The antibody covers a surface of the Activator of Hsp90 ATPase homologue 1/2-like C-terminal domain-containing protein from Pseudomonadota, made up of a charged helix and neighbouring strands and loops. All structures and binding outcomes here are computed, not measured.

Target: MLTQPSLTLARRLKAPASKVFEAWTDPTKIVQWFGPGHTIGDSVKADMDVRVGGHFKINFSTDDGQSHQVGGKYLEVTPYQRLVFSWAWHSTPERVSQVTVVLREEGDVTLLTLTHDKFFDEAARDGHKRGWTGTLDKLEKFFA

Starting antibody Fv: VH: QITLKESGPTLVKPTQTLTLTCTVSGFSLTYFAVHWIRQPPGKALEWLGVIEVDGDTYYNAAFMSRLTITKDNSKNQVVLTMNNMDPVDTATYYCARESEFFPHFAYWGQGTLVTVSS VL: DIQMTQSPSSLSASVGDRVTITCKASQDISYKLAWYQQKPGKAPKLLIYDAYNRMTGVPDRFSGSGYGTDFTFTISSLQPEDIATYFCQQESGGIFTFGQGTKLEIK

Backbone model:
């Protein structure tokens, strides 16, 4: 059985699922929280067409002097419940992976579960675990 | 301000165990992996190993039998232990932070020269 | 493990000259190559990431190119402050490998 590396992270967010979904799907919201830990906050730019078959592109800079671009295509858009999109960095466009975001309301919080799979190798998975950890902690603070 | 600083003994006798500490500031070890890399005088850099954010370690096969990397996130410390030192292990030892998402090193410690001799 | 073969091992050039250094990977590494500058007694400084991207603050006389196995680092007009050792670095499967370096001197 051929299994590609994957990761799963979860956060409980102090917001209804509709607001959490908006944070992922409204470019004016995503630029306020997205990015790995030392992203320069006003450097984040997003261009998003949030529909099945639509594309997204996010650019950001980090305080170590690097700039990066990631993009992909939306594979599933289920309002307030689920997003699935492809993911590739401009620097390695042939290395396409997949992100799944699932939202479940639990009383006055929303459980967000992020699964990123189809990584090229274990090192890519480990690097994205580092990046997503910081990114999701910023999303948690966005709703705090 | 992001810093990494190596500390520990600068002179070690053959067969002894080397222990070096990398103290980090300006970032959290819950978000960034820290590597150990050494450079023998006048020679190429040699990657020794890494401790990942979840505590998993990966080592260069040439050193893995005598190499241990541990960390304490609350103390901002990453510790290299290398057993059975030999004069050929004389080198400057660096700790370095791997970039988020990407496999390169924007931040390095100043390095510490460790001399292994009688 | 992937081996990096860097050439030349040393290079002597005049101020204003174009300098070219190469790294060859034993296997395809896509764009995942970095170039560092190291001055005597100092830690390495990252100049180029992802084969061709300059770090912020790196002068535009420094450039990189390549894809797959063959990579080139260029200084378009050598300056006196560019005296250093330059080397490449790659990662594959969680293993990091450095080129042996090119020592650059002024004639």
């Amino acid at each position: 059985m051929l299994t590609q590396p994957s990761l799963t992270l979860a956060r409980r967010l102090k917001a209804p699922a509709s607001k959490v979904f908006e944070a992922w799907t409204d470019p004016t919201k995503i630029v306020q929280w997205f990015g790995p830990g030392h992203t320069i906050g006003d450097s984040v730019k997003a261009d998003m067409d949030v529909r099945v078959g639509g594309h997204f592109k996010i650019n950001f800079s980090t305080d170590d002097g690097q700039s990066h671009q990631v993009g992909g295509k939306y594979l599933e858009v289920t309002p307030y419940q689920r997003l699935v999109f492809s993911w590739a960095w401009h620097s390695t466009p042939e290395r396409v992976s997949q992100v799944t975001v699932v939202l479940r309301e639990e009383g006055d919080v929303t459980l967000l579960t992020l699964t990123h799979d189809k990584f090229f190798d274990e090192a890519a998975r480990d690097g994205h675990k580092r990046g997503w950890t910081g990114t999701l902690d910023k999303l948690e603070k966005f709703f705090a | 301000q992001i810093t990494l600083k190596e500390s520990g003994p600068t002179l070690v006798k053959p067969t002894q165990t080397l222990t070096l500490t990398c103290t980090v500031s300006g970032f959290s070890l819950t978000y960034f992996a820290v590597h150990w890399i050494r450079q023998p005088p006048g020679k190429a850099l040699e990657w020794l190993g890494v401790i990942e954010v979840d505590g998993d370690t990966y080592y260069n096969a040439a050193f893995m039998s005598r190499l241990t990397i541990t960390k304490d996130n609350s103390k901002n410390q990453v510790v290299l232990t290398m057993n059975n030192m030999d004069p050929v292990d004389t080198a400057t030892y660096y700790c370095a932070r791997e970039s988020e998402f990407f496999p390169h090193f924007a931040y390095w410690g100043q390095g510490t020269l460790v001399t292994v001799s009688s | 493990d992937i081996q990096m073969t860097q050439s030349p091992s040393s290079l002597s050039a005049s101020v204003g000259d174009r300098v070219t250094i190469t790294c060859k990977a034993s296997q395809d590494i896509s764009y995942k190559l970095a170039w560092y500058q190291q001055k005597p007694g100092k830690a390495p400084k990252l100049l180029i990431y992802d084969a061709y991207n300059r770090m912020t603050g790196v002068p535009d006389r420094f450039s990189g190119s390549g894809y797959g196995t063959d990579f080139t680092f260029t200084i378009s007009s050598l300056q006196p402050e560019d005296i250093a050792t330059y080397f490449c670095q790659q990662e594959s499967g969680g293993i990091f490998t450095f080129g042996q370096g090119t020592k650059l001197e002024i004639k």

Numbering is sequential along each chain. Antibody residues are marked heavy or light, and all others are the target's. Each mutant is made from the best design so far, called the parent.

## Heavy Y to F at position 31

Heavy Y31 lies against T133, G134 and D137 on the helix and hydrogen bonds to D137. Predicted affinity is greatly diminished versus the parent. The mutant has no reliable pose, but losing the hydroxyl that bonds to D137 is a likely cause.

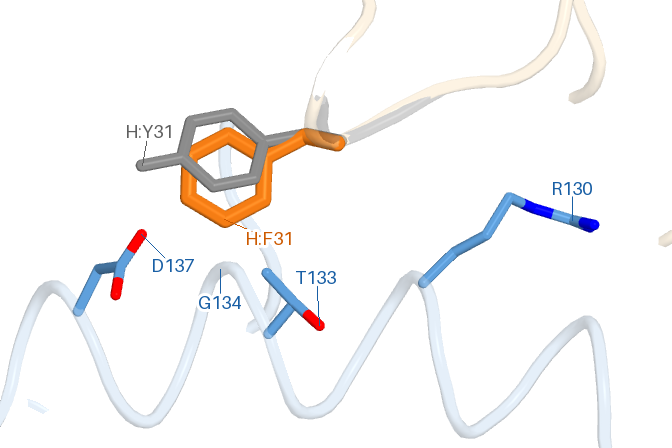
Heavy Y (gray) to F (orange) at position 31, overlaid on the parent's pose, with target R130, T133, G134 and D137 in blue. Dashes in these pictures mark polar contacts in a single prediction; the text follows the consensus of the predictions, so the two can differ.

## Heavy E to N at position 52

Heavy E52 forms a salt bridge with R130 while sitting near the like-charged D126. Set against the parent, the mutant's modelled binding is far inferior. No dependable pose emerges; the salt bridge probably outweighs any repulsion.

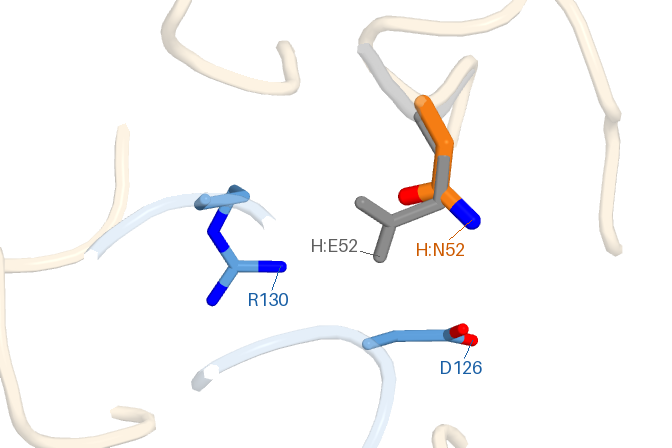
Heavy E to N at position 52 on the parent's pose, with D126 and R130.

## Light Y to D at position 49

Light Y49, a framework residue, rests on Q66 and H68 and hydrogen bonds to the S67 backbone. The change seems to hurt predicted binding badly. The mutant's placement is uncertain, but aspartate is presumably too short to replace the ring.

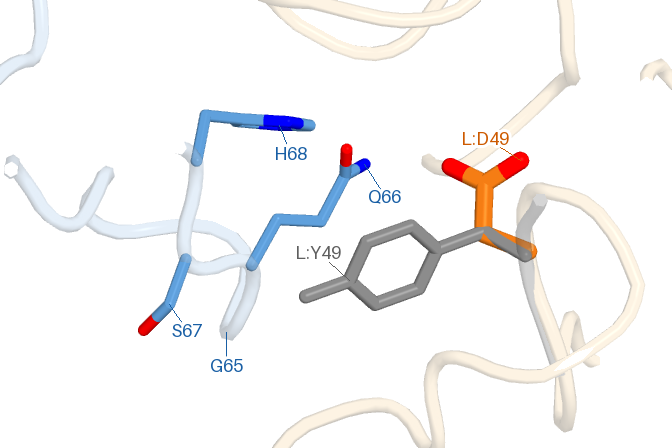
Light Y to D at position 49 on the parent's pose, with Q66, S67 and H68.

## Heavy F to Y at position 101

Heavy F101, in CDR-H3, nestles among P36, W89, H128 and G131. Tyrosine, placed in the parent, shifts computed binding very unfavorably. No trustworthy pose results, and this largely nonpolar pocket may have no room or partner for a hydroxyl.

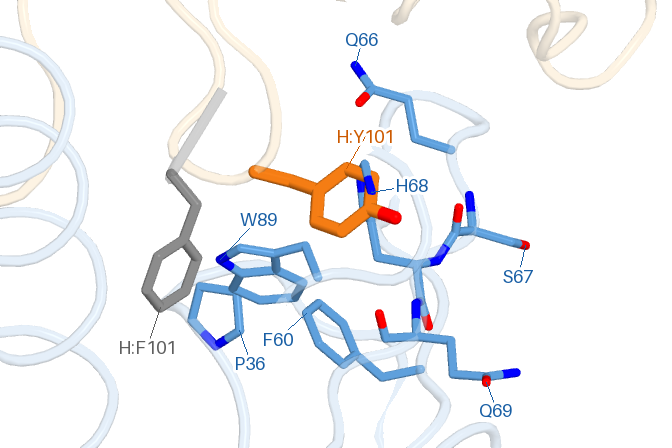
Heavy F to Y at position 101 on the parent's pose, with P36, F60 and W89.

## Heavy F to I at position 101

Isoleucine replaces the same ring beside P36 and W89. Expected affinity falls far below the parent's. The pose is again unresolved, though both substitutions suggest that the pocket needs phenylalanine's shape as well as its hydrophobicity.

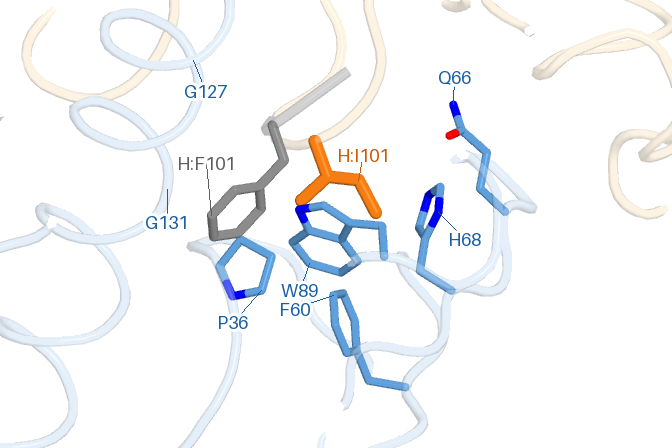
Heavy F to I at position 101 on the parent's pose, with P36, W89 and G131.

## Light S to K at position 30

Light S30 hydrogen bonds to E94 in a target loop. Compared with the parent, the mutant's predicted binding is inferior. Lysine only grazes E94, although heavy F101 gains contact with F60. A flexible opposite charge is apparently a poor substitute for a well-placed hydroxyl.

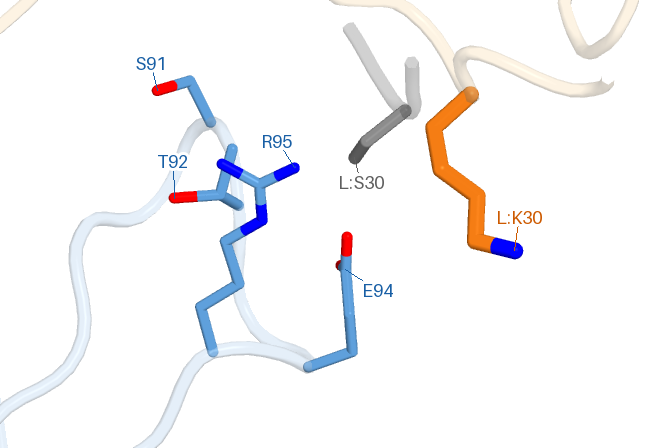
Light S to K at position 30, with E94 and R95.

## Light M to F at position 55

Light M55 lies against G65 and Q66 on a target strand. The mutation appears to hurt modelled binding severely. Without a reliable pose, one can only infer that a rigid ring fits less readily than flexible methionine.

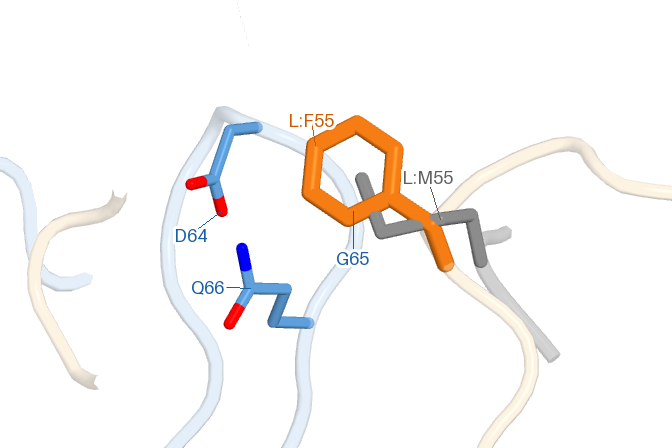
Light M to F at position 55 on the parent's pose, with D64, G65 and Q66.

## Heavy E to H at position 100

Heavy E100 contacts P36 and hydrogen bonds to the G37 backbone. Histidine shifts predicted binding favorably and is carried forward. It lies against P36, H38 and T62 and makes a backbone hydrogen bond with R130. Elsewhere, heavy R97 gains a salt bridge with D64, and light D50 loses its hydrogen bond to S91. The ring may fit this loop better while removing negative charge near D64.

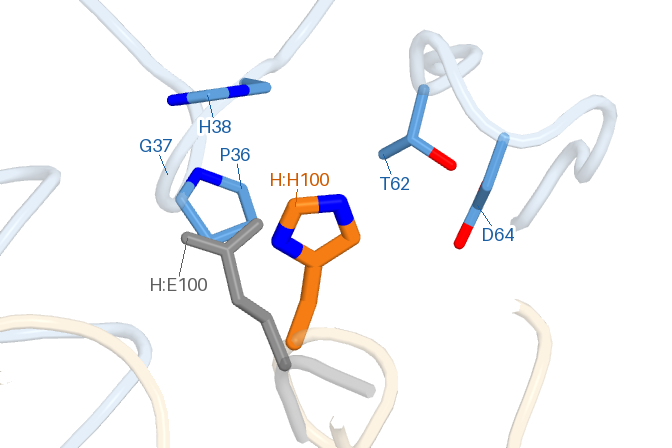
Heavy E to H at position 100, with P36, G37, H38, T62 and D64.

## Light Y to N at position 49

Light Y49 still touches Q66, H68 and the S67 backbone. With asparagine, computed affinity is sharply diminished versus the parent. The new side chain contacts and hydrogen bonds to Q66 but loses S67 and H68. Together with aspartate, this suggests that tyrosine's size and reach matter.

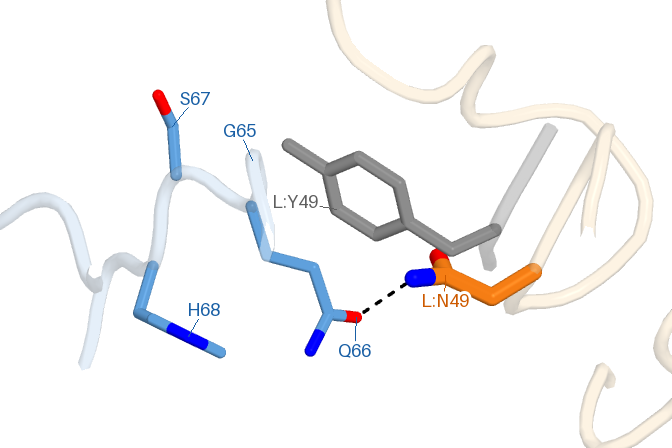
Light Y to N at position 49, with Q66, S67 and H68.

## Heavy S to K at position 99

Heavy S99 hydrogen bonds to D64 and Q66. Against the parent, the mutant's expected binding is far inferior. Lysine merely brushes Q66 and H68, the antibody shifts, and the hydrogen bonds from heavy Y58 to D126 and heavy H100 to R130 disappear. The site probably accommodates only a small residue.

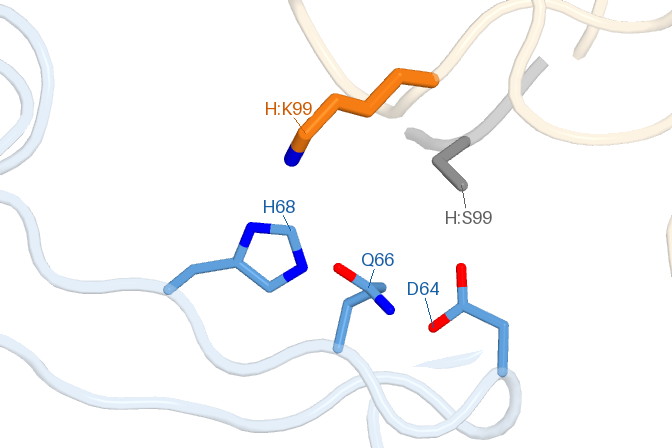
Heavy S to K at position 99, with D64, Q66 and H68.

## Heavy F to S at position 32

Heavy F32 leans on H38. The change seems to hurt predicted binding. Serine makes no lasting target contact, and heavy H100 loses its backbone bond with R130, so the ring may also brace CDR-H3.

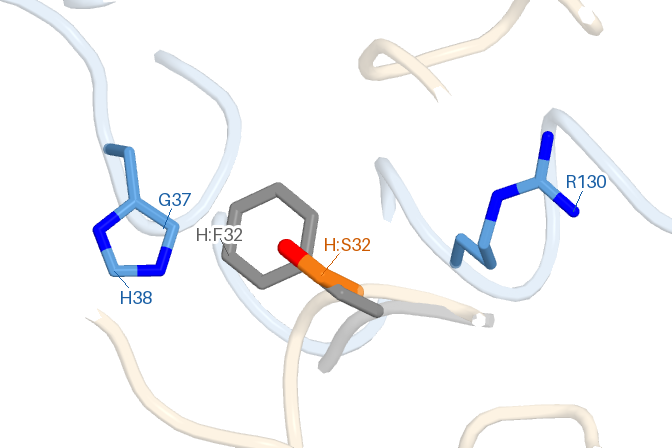
Heavy F to S at position 32, with G37, H38 and R130.

## Heavy E to Q at position 98

Heavy E98 lies against R130 and forms a salt bridge with it. Glutamine, placed in the parent, shifts modelled binding favorably and is kept. It retains the packing without the bridge, and heavy A33 regains contact with R130, while the bridge from heavy R97 to D64 goes. These contacts do not clearly explain the gain.

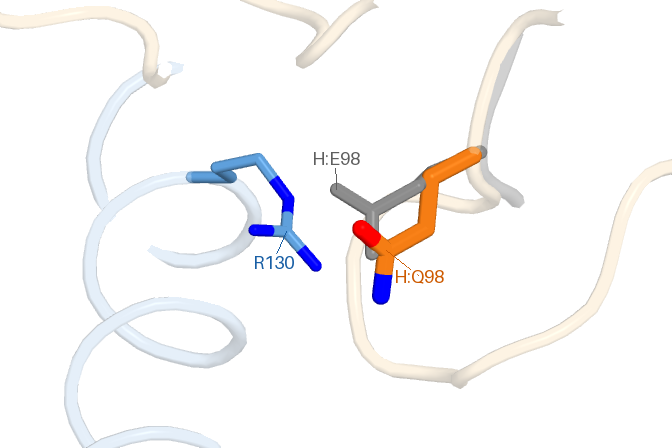
Heavy E to Q at position 98, with R130.

## Heavy P to E at position 103

Heavy P103 has no persistent contact with the target. Predicted affinity improves over the parent, and the mutation is carried forward. Glutamate has no stable contact either, but neighbouring heavy F102 gains a backbone hydrogen bond with R130. Removing proline may let the loop adjust.

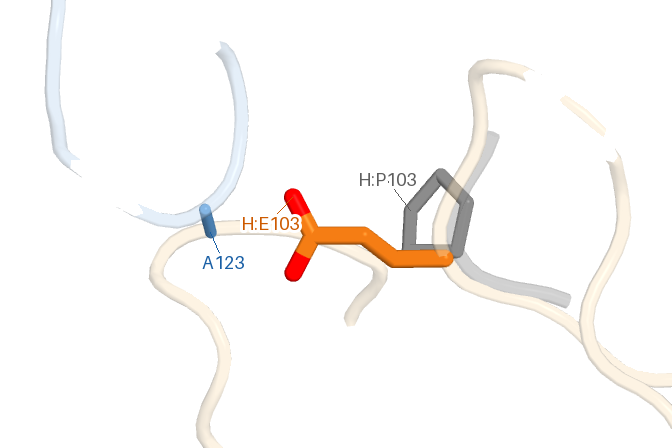
Heavy P to E at position 103, with A123.

## Heavy F to D at position 102

Besides its backbone bond with R130, heavy F102 rests on H68 and W89. Set against the parent, the mutant's computed binding is inferior. Aspartate scarcely reaches Q66 and R130, and nearby CDR-H3 contacts with Q66, H128 and R130 are lost. New contacts elsewhere apparently cannot replace the aromatic packing.

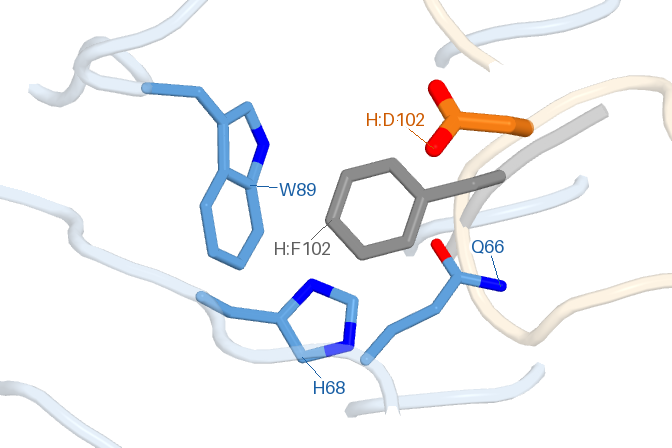
Heavy F to D at position 102, with Q66, H68 and W89.

## Final design and target preferences

The best design carries three heavy mutations: E to H at position 100, E to Q at position 98 and P to E at position 103. Its predicted binding is far better than the starting antibody's, with a confidently modelled interface.

Final Fv: VH: QITLKESGPTLVKPTQTLTLTCTVSGFSLTYFAVHWIRQPPGKALEWLGVIEVDGDTYYNAAFMSRLTITKDNSKNQVVLTMNNMDPVDTATYYCARQSHFFEHFAYWGQGTLVTVSS VL: DIQMTQSPSSLSASVGDRVTITCKASQDISYKLAWYQQKPGKAPKLLIYDAYNRMTGVPDRFSGSGYGTDFTFTISSLQPEDIATYFCQQESGGIFTFGQGTKLEIK

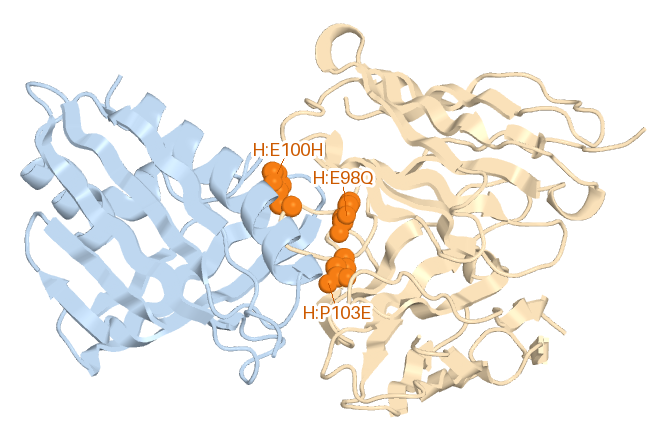
The final complex, with the target pale blue, the antibody pale orange and the mutated side chains as orange spheres.

The predictions favor an aromatic core: phenylalanines at heavy 101 and 102 around W89, phenylalanine at heavy 32 against H38, and histidine at heavy 100 beside P36. Tyrosines suit heavy 31 and light 49, where they both pack and hydrogen bond. Around R130, they favor an acid at heavy 52, neutral glutamine at heavy 98 and backbone bonds from CDR-H3, with glutamate preferred to proline at heavy 103.

Small serines suit heavy 99 and light 30, and flexible methionine suits light 55. The predictions argue against enlarging these residues, trading interface rings for small polar side chains, or altering the ring at heavy 101.